# Mutating a nanobody against holo-[acyl-carrier-protein] synthase

The target is bacterial holo-[acyl-carrier-protein] synthase: MEIFVGNDIIEVSRIANLIENVKFLHRVFSDAEIEYCEDKANKAQNYAARFAAKEAVFKALSSKLESNYSINWKDISIEKDDNGRPIIVLYNHSEIFDNYRFDVSLSHVSDYAVANVVMYSKN

The starting nanobody, numbered sequentially along its chain: QVQLVESGGGLVQVGGSLRLSCVVSGSDFEDAFVGWYRQAPGKRREMVADIFSLYGGSYAGSVKGRFTISRDNAKKTSYLQMNNVKPEDTGVYYCRLEFLDIYWGQGTQVTVSS

Predicted starting complex, target first:
């Protein structure tokens, strides 16, 4: 079983500024992510955690992929399972996603968000 | 004022390599999508490659496996590494920045000779 890791830490204030741009918002985040985050009092922290998670996914993928592989930011969606745990949902599948699973853990404080991603091979 | 300056174009033999650079000023480069487009004579400008973070990039099918886009946020510069070039790669290559608005460079000519 191959295992790859990616992590990222990001300033919440950076994301707070970026999400005021509607074009950026819809280019980077899925509709499900926007729907969830816009309902939260601490929406910038929730967006920042998801941004960090997408960055971590790209870092994990970079250890296995050629640099010319096309993956859209909004197609990597951080959502929640029935127990409220963060999960990665992949839209507009490519062959690479068929061969790997992704797990994620998120954390944030007022100033920072962090994400850790594990990518591992399917049997 | 946002400015994009391309460089590195020129004459290259079929199968050869060339590296284009795009230096950006007057913008928050780190938070922008940066890309490379090209235009052959009599054709529409087409996307070649696009990148937002230090990792991952999107490529046109015609250049996949041969071209690599990258960025250096400290130098506010994007690079297009062109390997194994073909005659159809001939054209003017434009840098494109997307942040709040879309900005274009003035272009750099790439000519692939046999």
């Amino acid at each position: 079983m191959e295992i790859f890791v990616g992590n990222d830490i990001i300033e919440v204030s950076r994301i707070a500024n970026l999400i005021e741009n509607v074009k950026f918002l819809h280019r980077v985040f899925s509709d499900a992510e926007i729907e969830y985050c816009e309902d939260k009092a601490n929406k910038a922290q929730n967006y920042a955690a998801r941004f960090a998670a997408k960055e971590a996914v790209f870092k994990a993928l970079s250890s296995k992929l050629e640099s010319n592989y096309s993956i859209n930011w909004k197609d990597i969606s951080i959502e929640k399972d029935d127990n409220g745990r963060p999960i990665i949902v992949l839209y507009n599948h490519s062959e690479i996603f068929d061969n790997y699973r992704f797990d994620v853990s998120l954390s944030h404080v007022s100033d920072y968000a962090v994400a850790n991603v594990v990518m591992y091979s399917k049997n | 004022q946002v400015q994009l300056v391309e460089s590195g174009g020129g004459l290259v033999q079929v199968g050869g390599s060339l590296r284009l650079s795009c230096v950006v000023s007057g913008s928050d480069f780190e938070d922008a999508f940066v890309g490379w487009y090209r235009q052959a004579p009599g054709k529409r400008r087409e996307m070649v490659a696009d990148i937002f973070s230090l990792y991952g990039g999107s490529y046109a099918g015609s250049v996949k496996g041969r071209f690599t886009i990258s960025r250096d946020n400290a130098k506010k510069t994007s690079y297009l590494q062109m390997n194994n070039v073909k005659p159809e790669d001939t054209g003017v290559y434009y840098c494109r920045l997307e942040f709040l608005d879309i900005y274009w460079g003035q272009g750099t000519q790439v000519t692939v000779s046999s």

All structures and binding effects described here are predicted, not measured.

1. Mutating the binder's Gly57 to Ser, Glu98 to Gly and Phe99 to Ile makes it less likely to bind, by the model. Originally, Glu98 forms a salt bridge with target Arg27, and Phe99 rests against target Leu18. The variant cannot be placed reliably, so the loss of that charge pair is only a plausible cause.

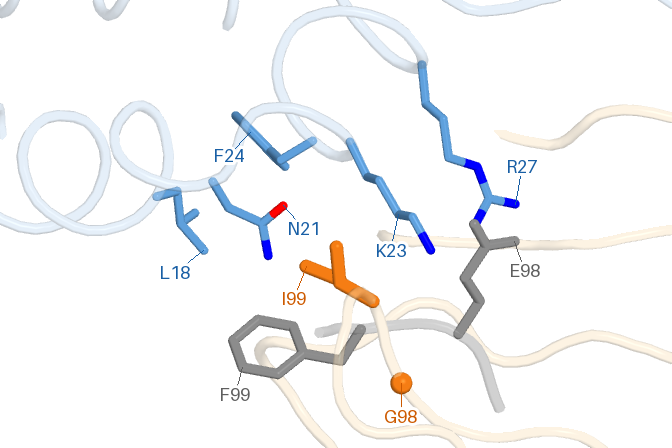
Phe99 to Ile and Glu98 to Gly near target Leu18 and Arg27, with old side chains gray, new ones orange and target residues blue. Dashes in these pictures mark polar contacts in a single prediction; the description keeps to bonds found in a majority of the models.

2. Asp31 to Tyr with Gly56 to Asp also lowers the predicted chance of binding, leaving the starting design as the running best. No dependable structure emerges, but neutral tyrosine cannot replace Asp31's salt bridge to target Arg14.

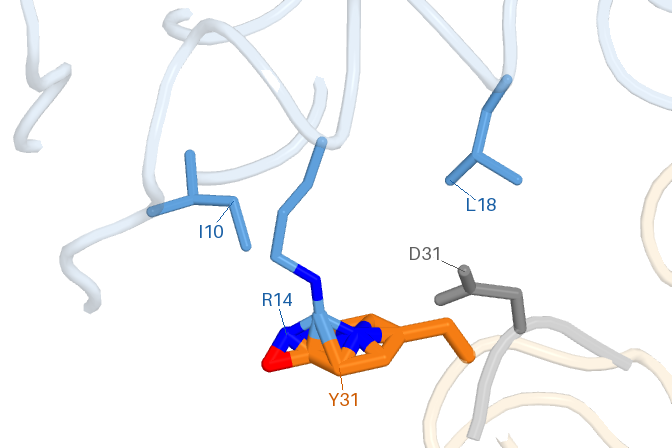
Asp31 to Tyr beside target Ile10, Arg14 and Leu18.

3. With Phe33 to Trp and Leu100 to Asp, the model finds binding more likely, and both mutations are kept. Phe33 lies against target Arg27 and Val28, whereas the larger tryptophan spans Arg27 and Trp73. Binder Tyr59 gains a backbone hydrogen bond to target Ser70. Asp100 has no lasting contact, which points to the new aromatic packing, although neither mutation is tested alone.

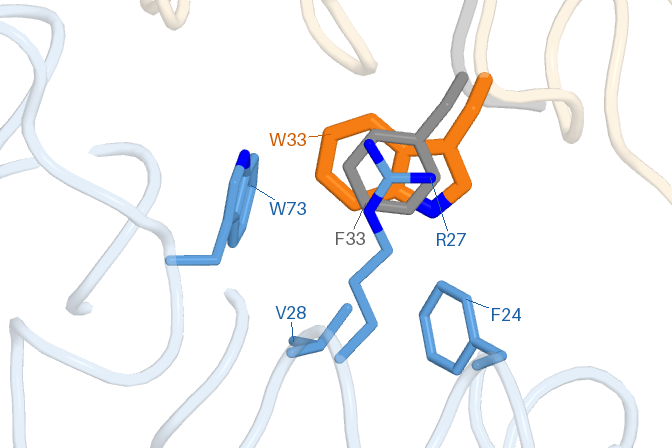
Phe33 to Trp among target Phe24, Arg27, Val28 and Trp73.

4. Ser53 to Thr and Glu98 to Asp give a variant predicted to be less likely to bind. In the running best, Ser53 hydrogen-bonds to target Glu55 and Glu98 pairs with target Arg27. The shorter aspartate may reach that arginine poorly, but the variant's contacts are uncertain.

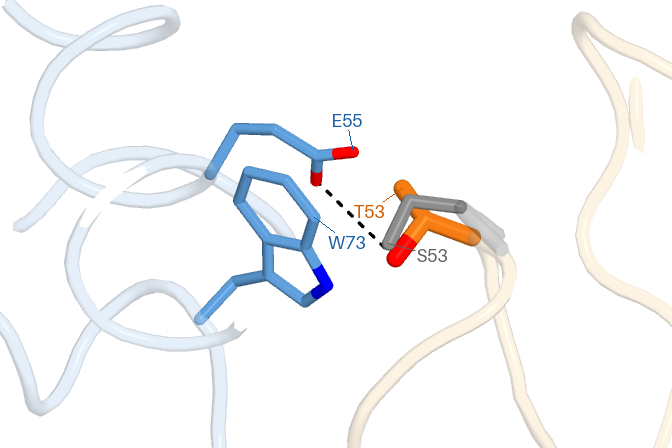
Ser53 to Thr beside target Glu55 and Trp73.

5. Changing Trp33 to Phe, Phe52 to Leu and Gly56 to Asn makes binding far less likely, by the model. Phe52 sits among target Phe24, Phe51 and Trp73, and Trp33 also meets Trp73. Shrinking both probably leaves this aromatic patch poorly covered, though no trustworthy pose confirms it.

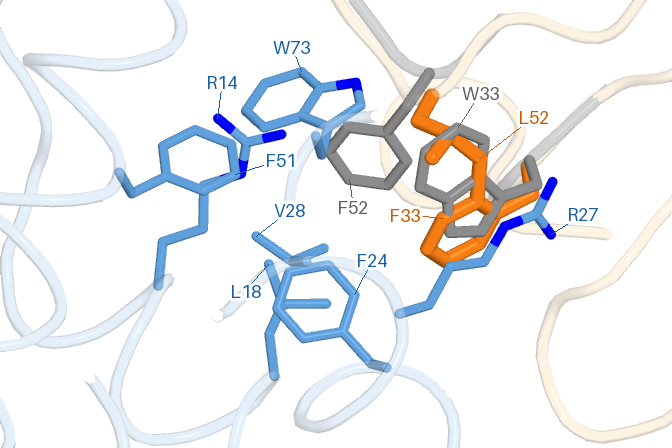
Trp33 to Phe and Phe52 to Leu, laid onto the earlier pose, near target Phe24, Phe51 and Trp73.

6. The model rates Trp33 to Phe, Ser53 to Thr and Leu54 to Ala as less likely to bind than the running best. Leu54 has no stable contact to lose, so Trp33's packing against target Arg27 and Trp73 may be what is missed. The variant's placement is unresolved.

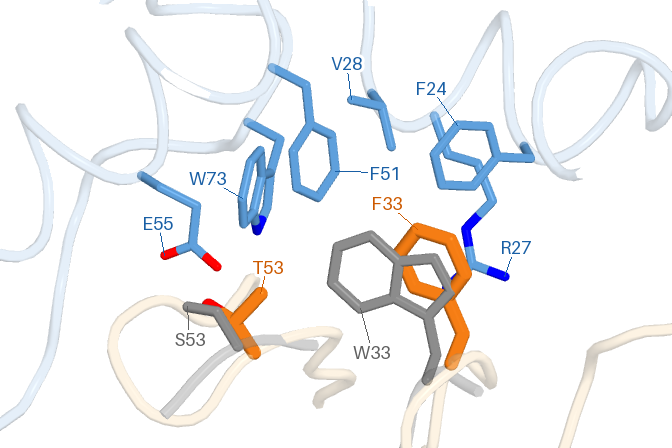
Trp33 to Phe and Ser53 to Thr near target Arg27, Glu55 and Trp73.

7. Ser53 to Thr, Ser58 to Thr and Phe99 to Gly raise the predicted likelihood of binding, and all carry forward. Thr53 keeps the hydrogen bond to target Glu55 and the contact with Trp73, and now also packs against Glu55, plausibly through its extra methyl group. Binder Phe52 gains contact with target Leu18, while binder positions 58 and 99 lose hydrogen bonds to target Asn72 and Asn21, respectively. Thr53 also appears in two rejected variants, so the accompanying mutations seem to matter.

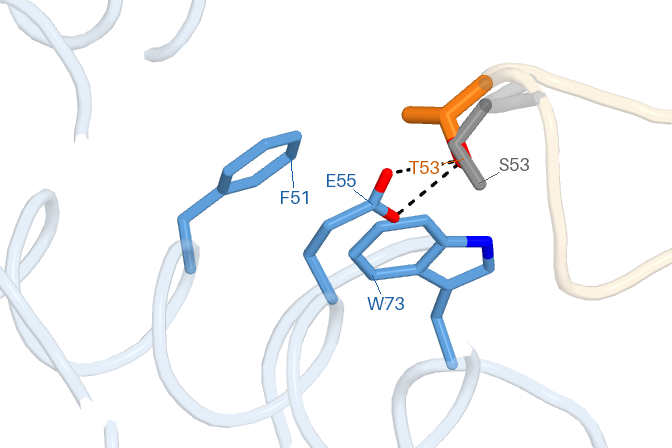
Ser53 to Thr with target Phe51, Glu55 and Trp73.

8. After Asp28 to Asn and Leu54 to Glu, the design is far more likely to bind, by the model, and becomes the running best. Neither new residue holds a steady contact, so direct interactions do not explain this. The effect may be indirect: binder Glu30 gains a backbone hydrogen bond to target Arg14, and binder Thr58 and Tyr59 settle against target Asn72 and Asn68, respectively.

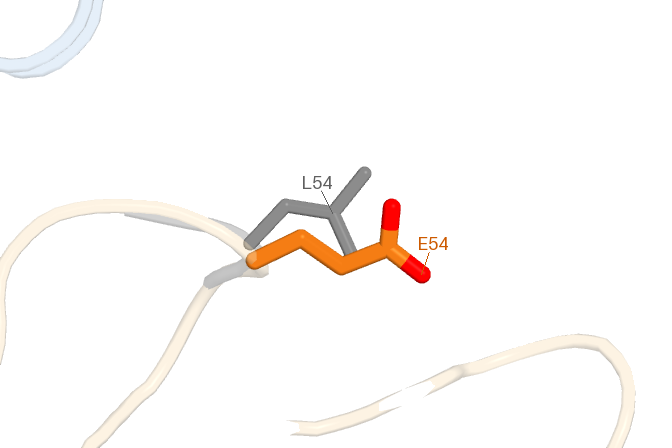
Leu54 to Glu, with no target residue close enough to draw.

9. Phe52 to Thr with Thr58 to Phe sharply reduces the modelled chance of binding. Small, polar threonine seems a poor substitute for a ring touching target Leu18, Phe24 and Phe51. The new phenylalanine might also crowd target Asn72, but there is no reliable structure to check.

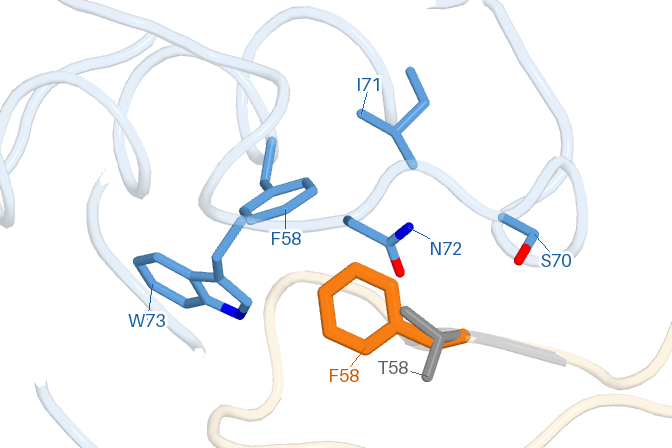
Thr58 to Phe, laid onto the earlier pose, near target Ser70, Ile71 and Asn72.

10. Gly57 to Tyr and Thr58 to Ile make binding more likely, by the model, and both are kept. Where glycine only grazes a target loop, Tyr57 packs against its Ser67 and Tyr69, hydrogen-bonds to Tyr69 and the Glu66 backbone, and pairs backbone to backbone with Ile71. Binder Ile58 retains contact with target Asn72 and adds Ile71. Binder Trp33 and Phe52 also gain aromatic contacts. A closer fit along the loop is a likely reason for the gain.

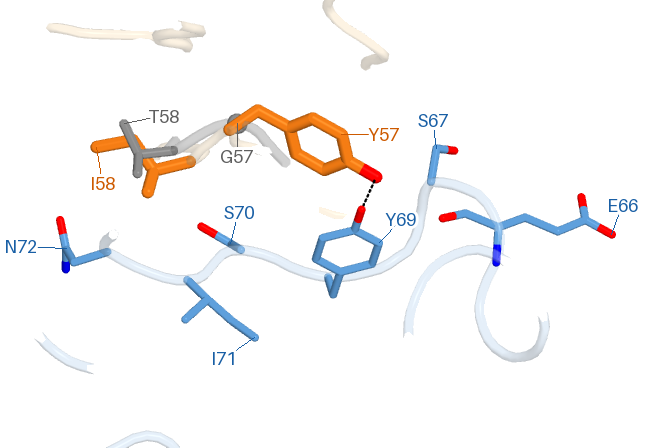
Gly57 to Tyr and Thr58 to Ile along target Glu66, Ser67, Tyr69, Ile71 and Asn72.

11. With Tyr57 to Trp and Tyr59 to Trp, binding is predicted to be far less likely. Trp59 covers more of the target loop, but Trp57 keeps only the contact with target Ser67 and loses the tyrosine's hydrogen bonds. Binder Trp33 and Phe52 lose some packing too. Added bulk apparently cannot replace well-placed polar groups.

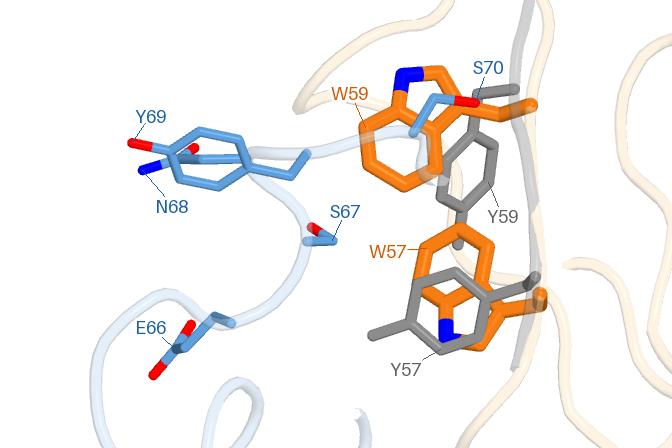
Tyr57 to Trp and Tyr59 to Trp beside target Glu66 through Ser70.

12. Tyr57 to Gly and Glu98 to Asp leave the binder far less likely to bind, by the model. Glycine gives up the loop hydrogen bonds. Glu98 now bridges target Lys23 and Arg27 in the running best, whereas Asp98 reaches only Lys23. This fits the suggestion from trial 4 that length matters, though either mutation could drive the decline.

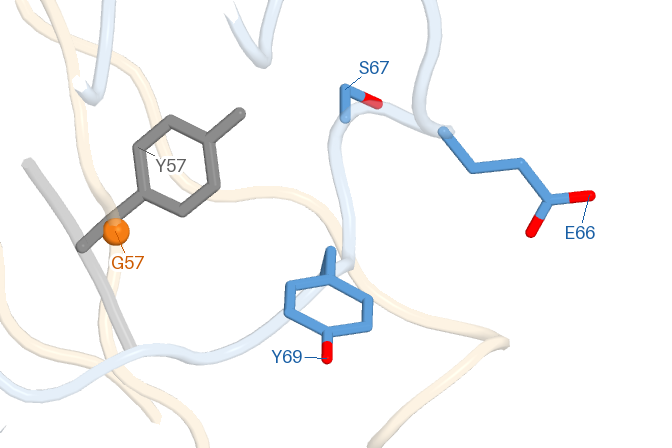
Tyr57 to Gly near target Glu66, Ser67 and Tyr69.

13. The computed chance of binding falls steeply with Glu30 to Thr, Tyr55 to Trp and Tyr57 to Ile. Thr30 loses the backbone hydrogen bond to target Arg14. Trp55 trades target Phe58 for Glu55 and loses a backbone hydrogen bond to target Tyr69. Ile57 has no steady hold on the loop, again suggesting that tyrosine suits this position.

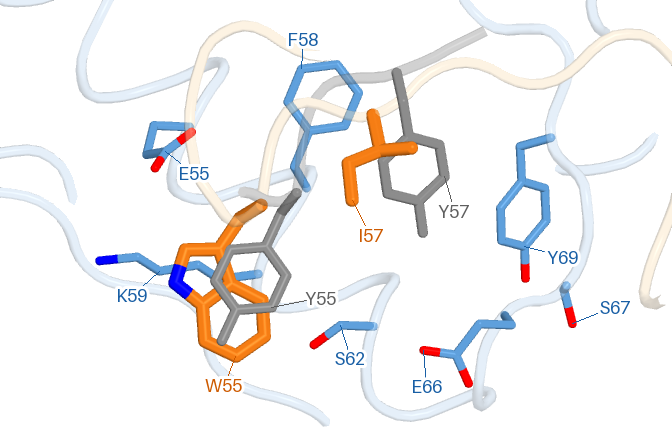
Tyr55 to Trp and Tyr57 to Ile near target Glu55, Phe58, Ser62 and Tyr69.

14. Phe52 to Trp with Gly99 to Asn is far less likely to bind, according to the model. Phe52 nestles among target Leu18, Phe24, Phe51 and Trp73, where tryptophan may be too large. Asparagine could also disturb the backbone hydrogen bond that Gly99 now makes to target Asn21. Without a credible pose, both ideas remain tentative.

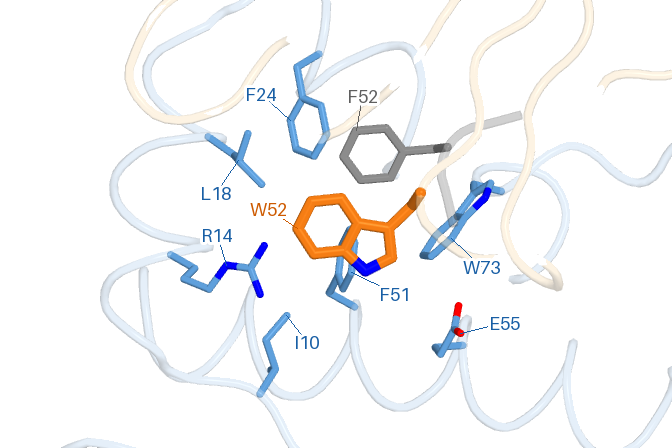
Phe52 to Trp among target Leu18, Phe24, Phe51 and Trp73.

15. Mutating Ile58 to Ser and Tyr59 to Gly makes predicted binding less likely. The smaller residues lose packing along target Ser70, Ile71 and Asn72. Binder Tyr57, although unchanged, loses its hydrogen bonds, suggesting that its neighbors hold it in place.

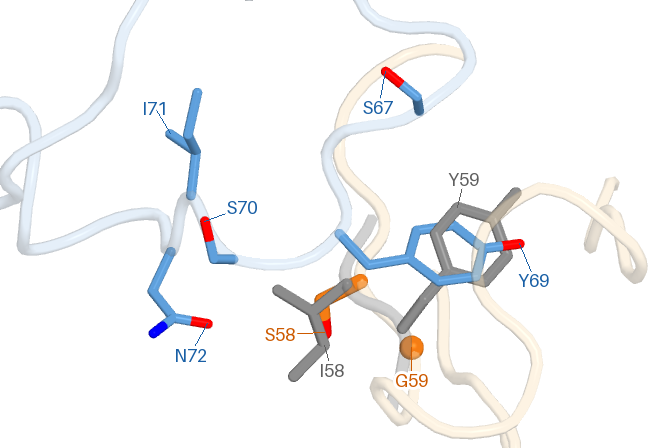
Ile58 to Ser and Tyr59 to Gly beside target Tyr69 through Asn72.

16. Tyr55 to Asn and Tyr59 to Val make binding far less likely, by the model. Tyr55's packing against target Phe58, Lys59 and Ser62 disappears, as does Tyr59's backbone hydrogen bond to target Ser70. The nanobody adopts a different pose, so these tyrosines may help set its orientation.

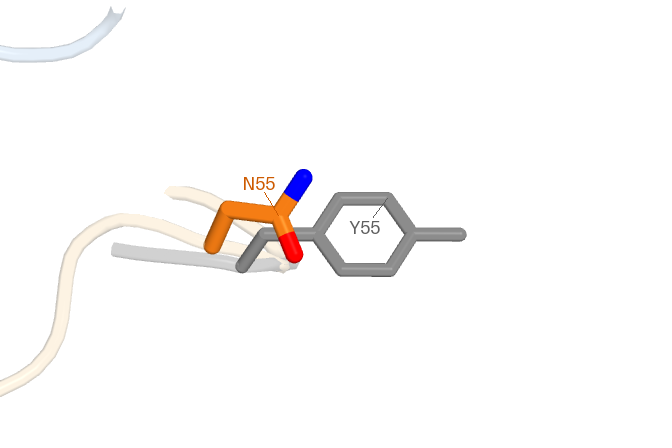
Tyr55 to Asn, with the old binder laid onto the new pose and no target residue close enough to draw.

The best design overall comes from trial 10 and is predicted to be far more likely to bind than the start. It carries Asp28 to Asn, Phe33 to Trp, Ser53 to Thr, Leu54 to Glu, Gly57 to Tyr, Ser58 to Ile, Phe99 to Gly and Leu100 to Asp, and its interface is modelled with confidence.

Final sequence: QVQLVESGGGLVQVGGSLRLSCVVSGSNFEDAWVGWYRQAPGKRREMVADIFTEYGYIYAGSVKGRFTISRDNAKKTSYLQMNNVKPEDTGVYYCRLEGDDIYWGQGTQVTVSS

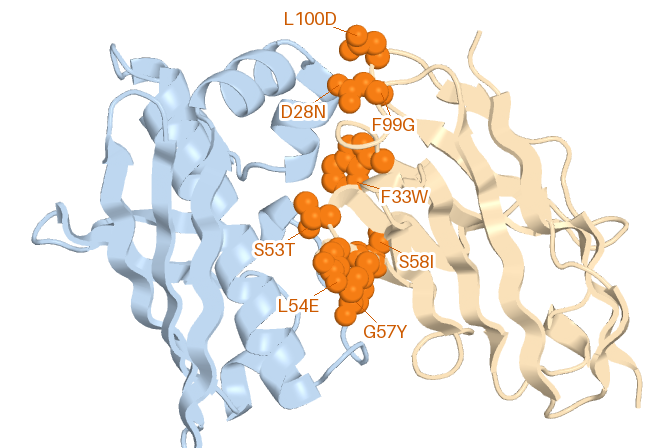
The final complex, with the target pale blue, the binder pale orange and side chains that differ from the start as orange spheres.

Against this target, the predictions favor an aromatic core, with binder Trp33 and Phe52 covering the patch around target Phe24 and Trp73. Beside it, a small hydroxyl-bearing residue, Thr53, hydrogen-bonds to target Glu55, and binder Tyr55 lies against the target helix at Phe58, Lys59 and Ser62. The target loop from Glu66 to Asn72 is best matched by binder Tyr57, Ile58 and Tyr59, which together supply packing and hydrogen bonds.

The predictions also favor acidic partners for the target's positive charges: binder Asp31 for Arg14, Asp50 for Arg27, and the longer Glu98 for both Lys23 and Arg27. Binder Asn28 and Glu54 are worth keeping as a pair despite their lack of direct contacts. The changes to avoid are resizing Phe52, shrinking Trp33, replacing the tyrosines at binder positions 55, 57 and 59, and removing or shortening the salt-bridging acids. Every trial combines mutations, so each of these single-position preferences remains an inference.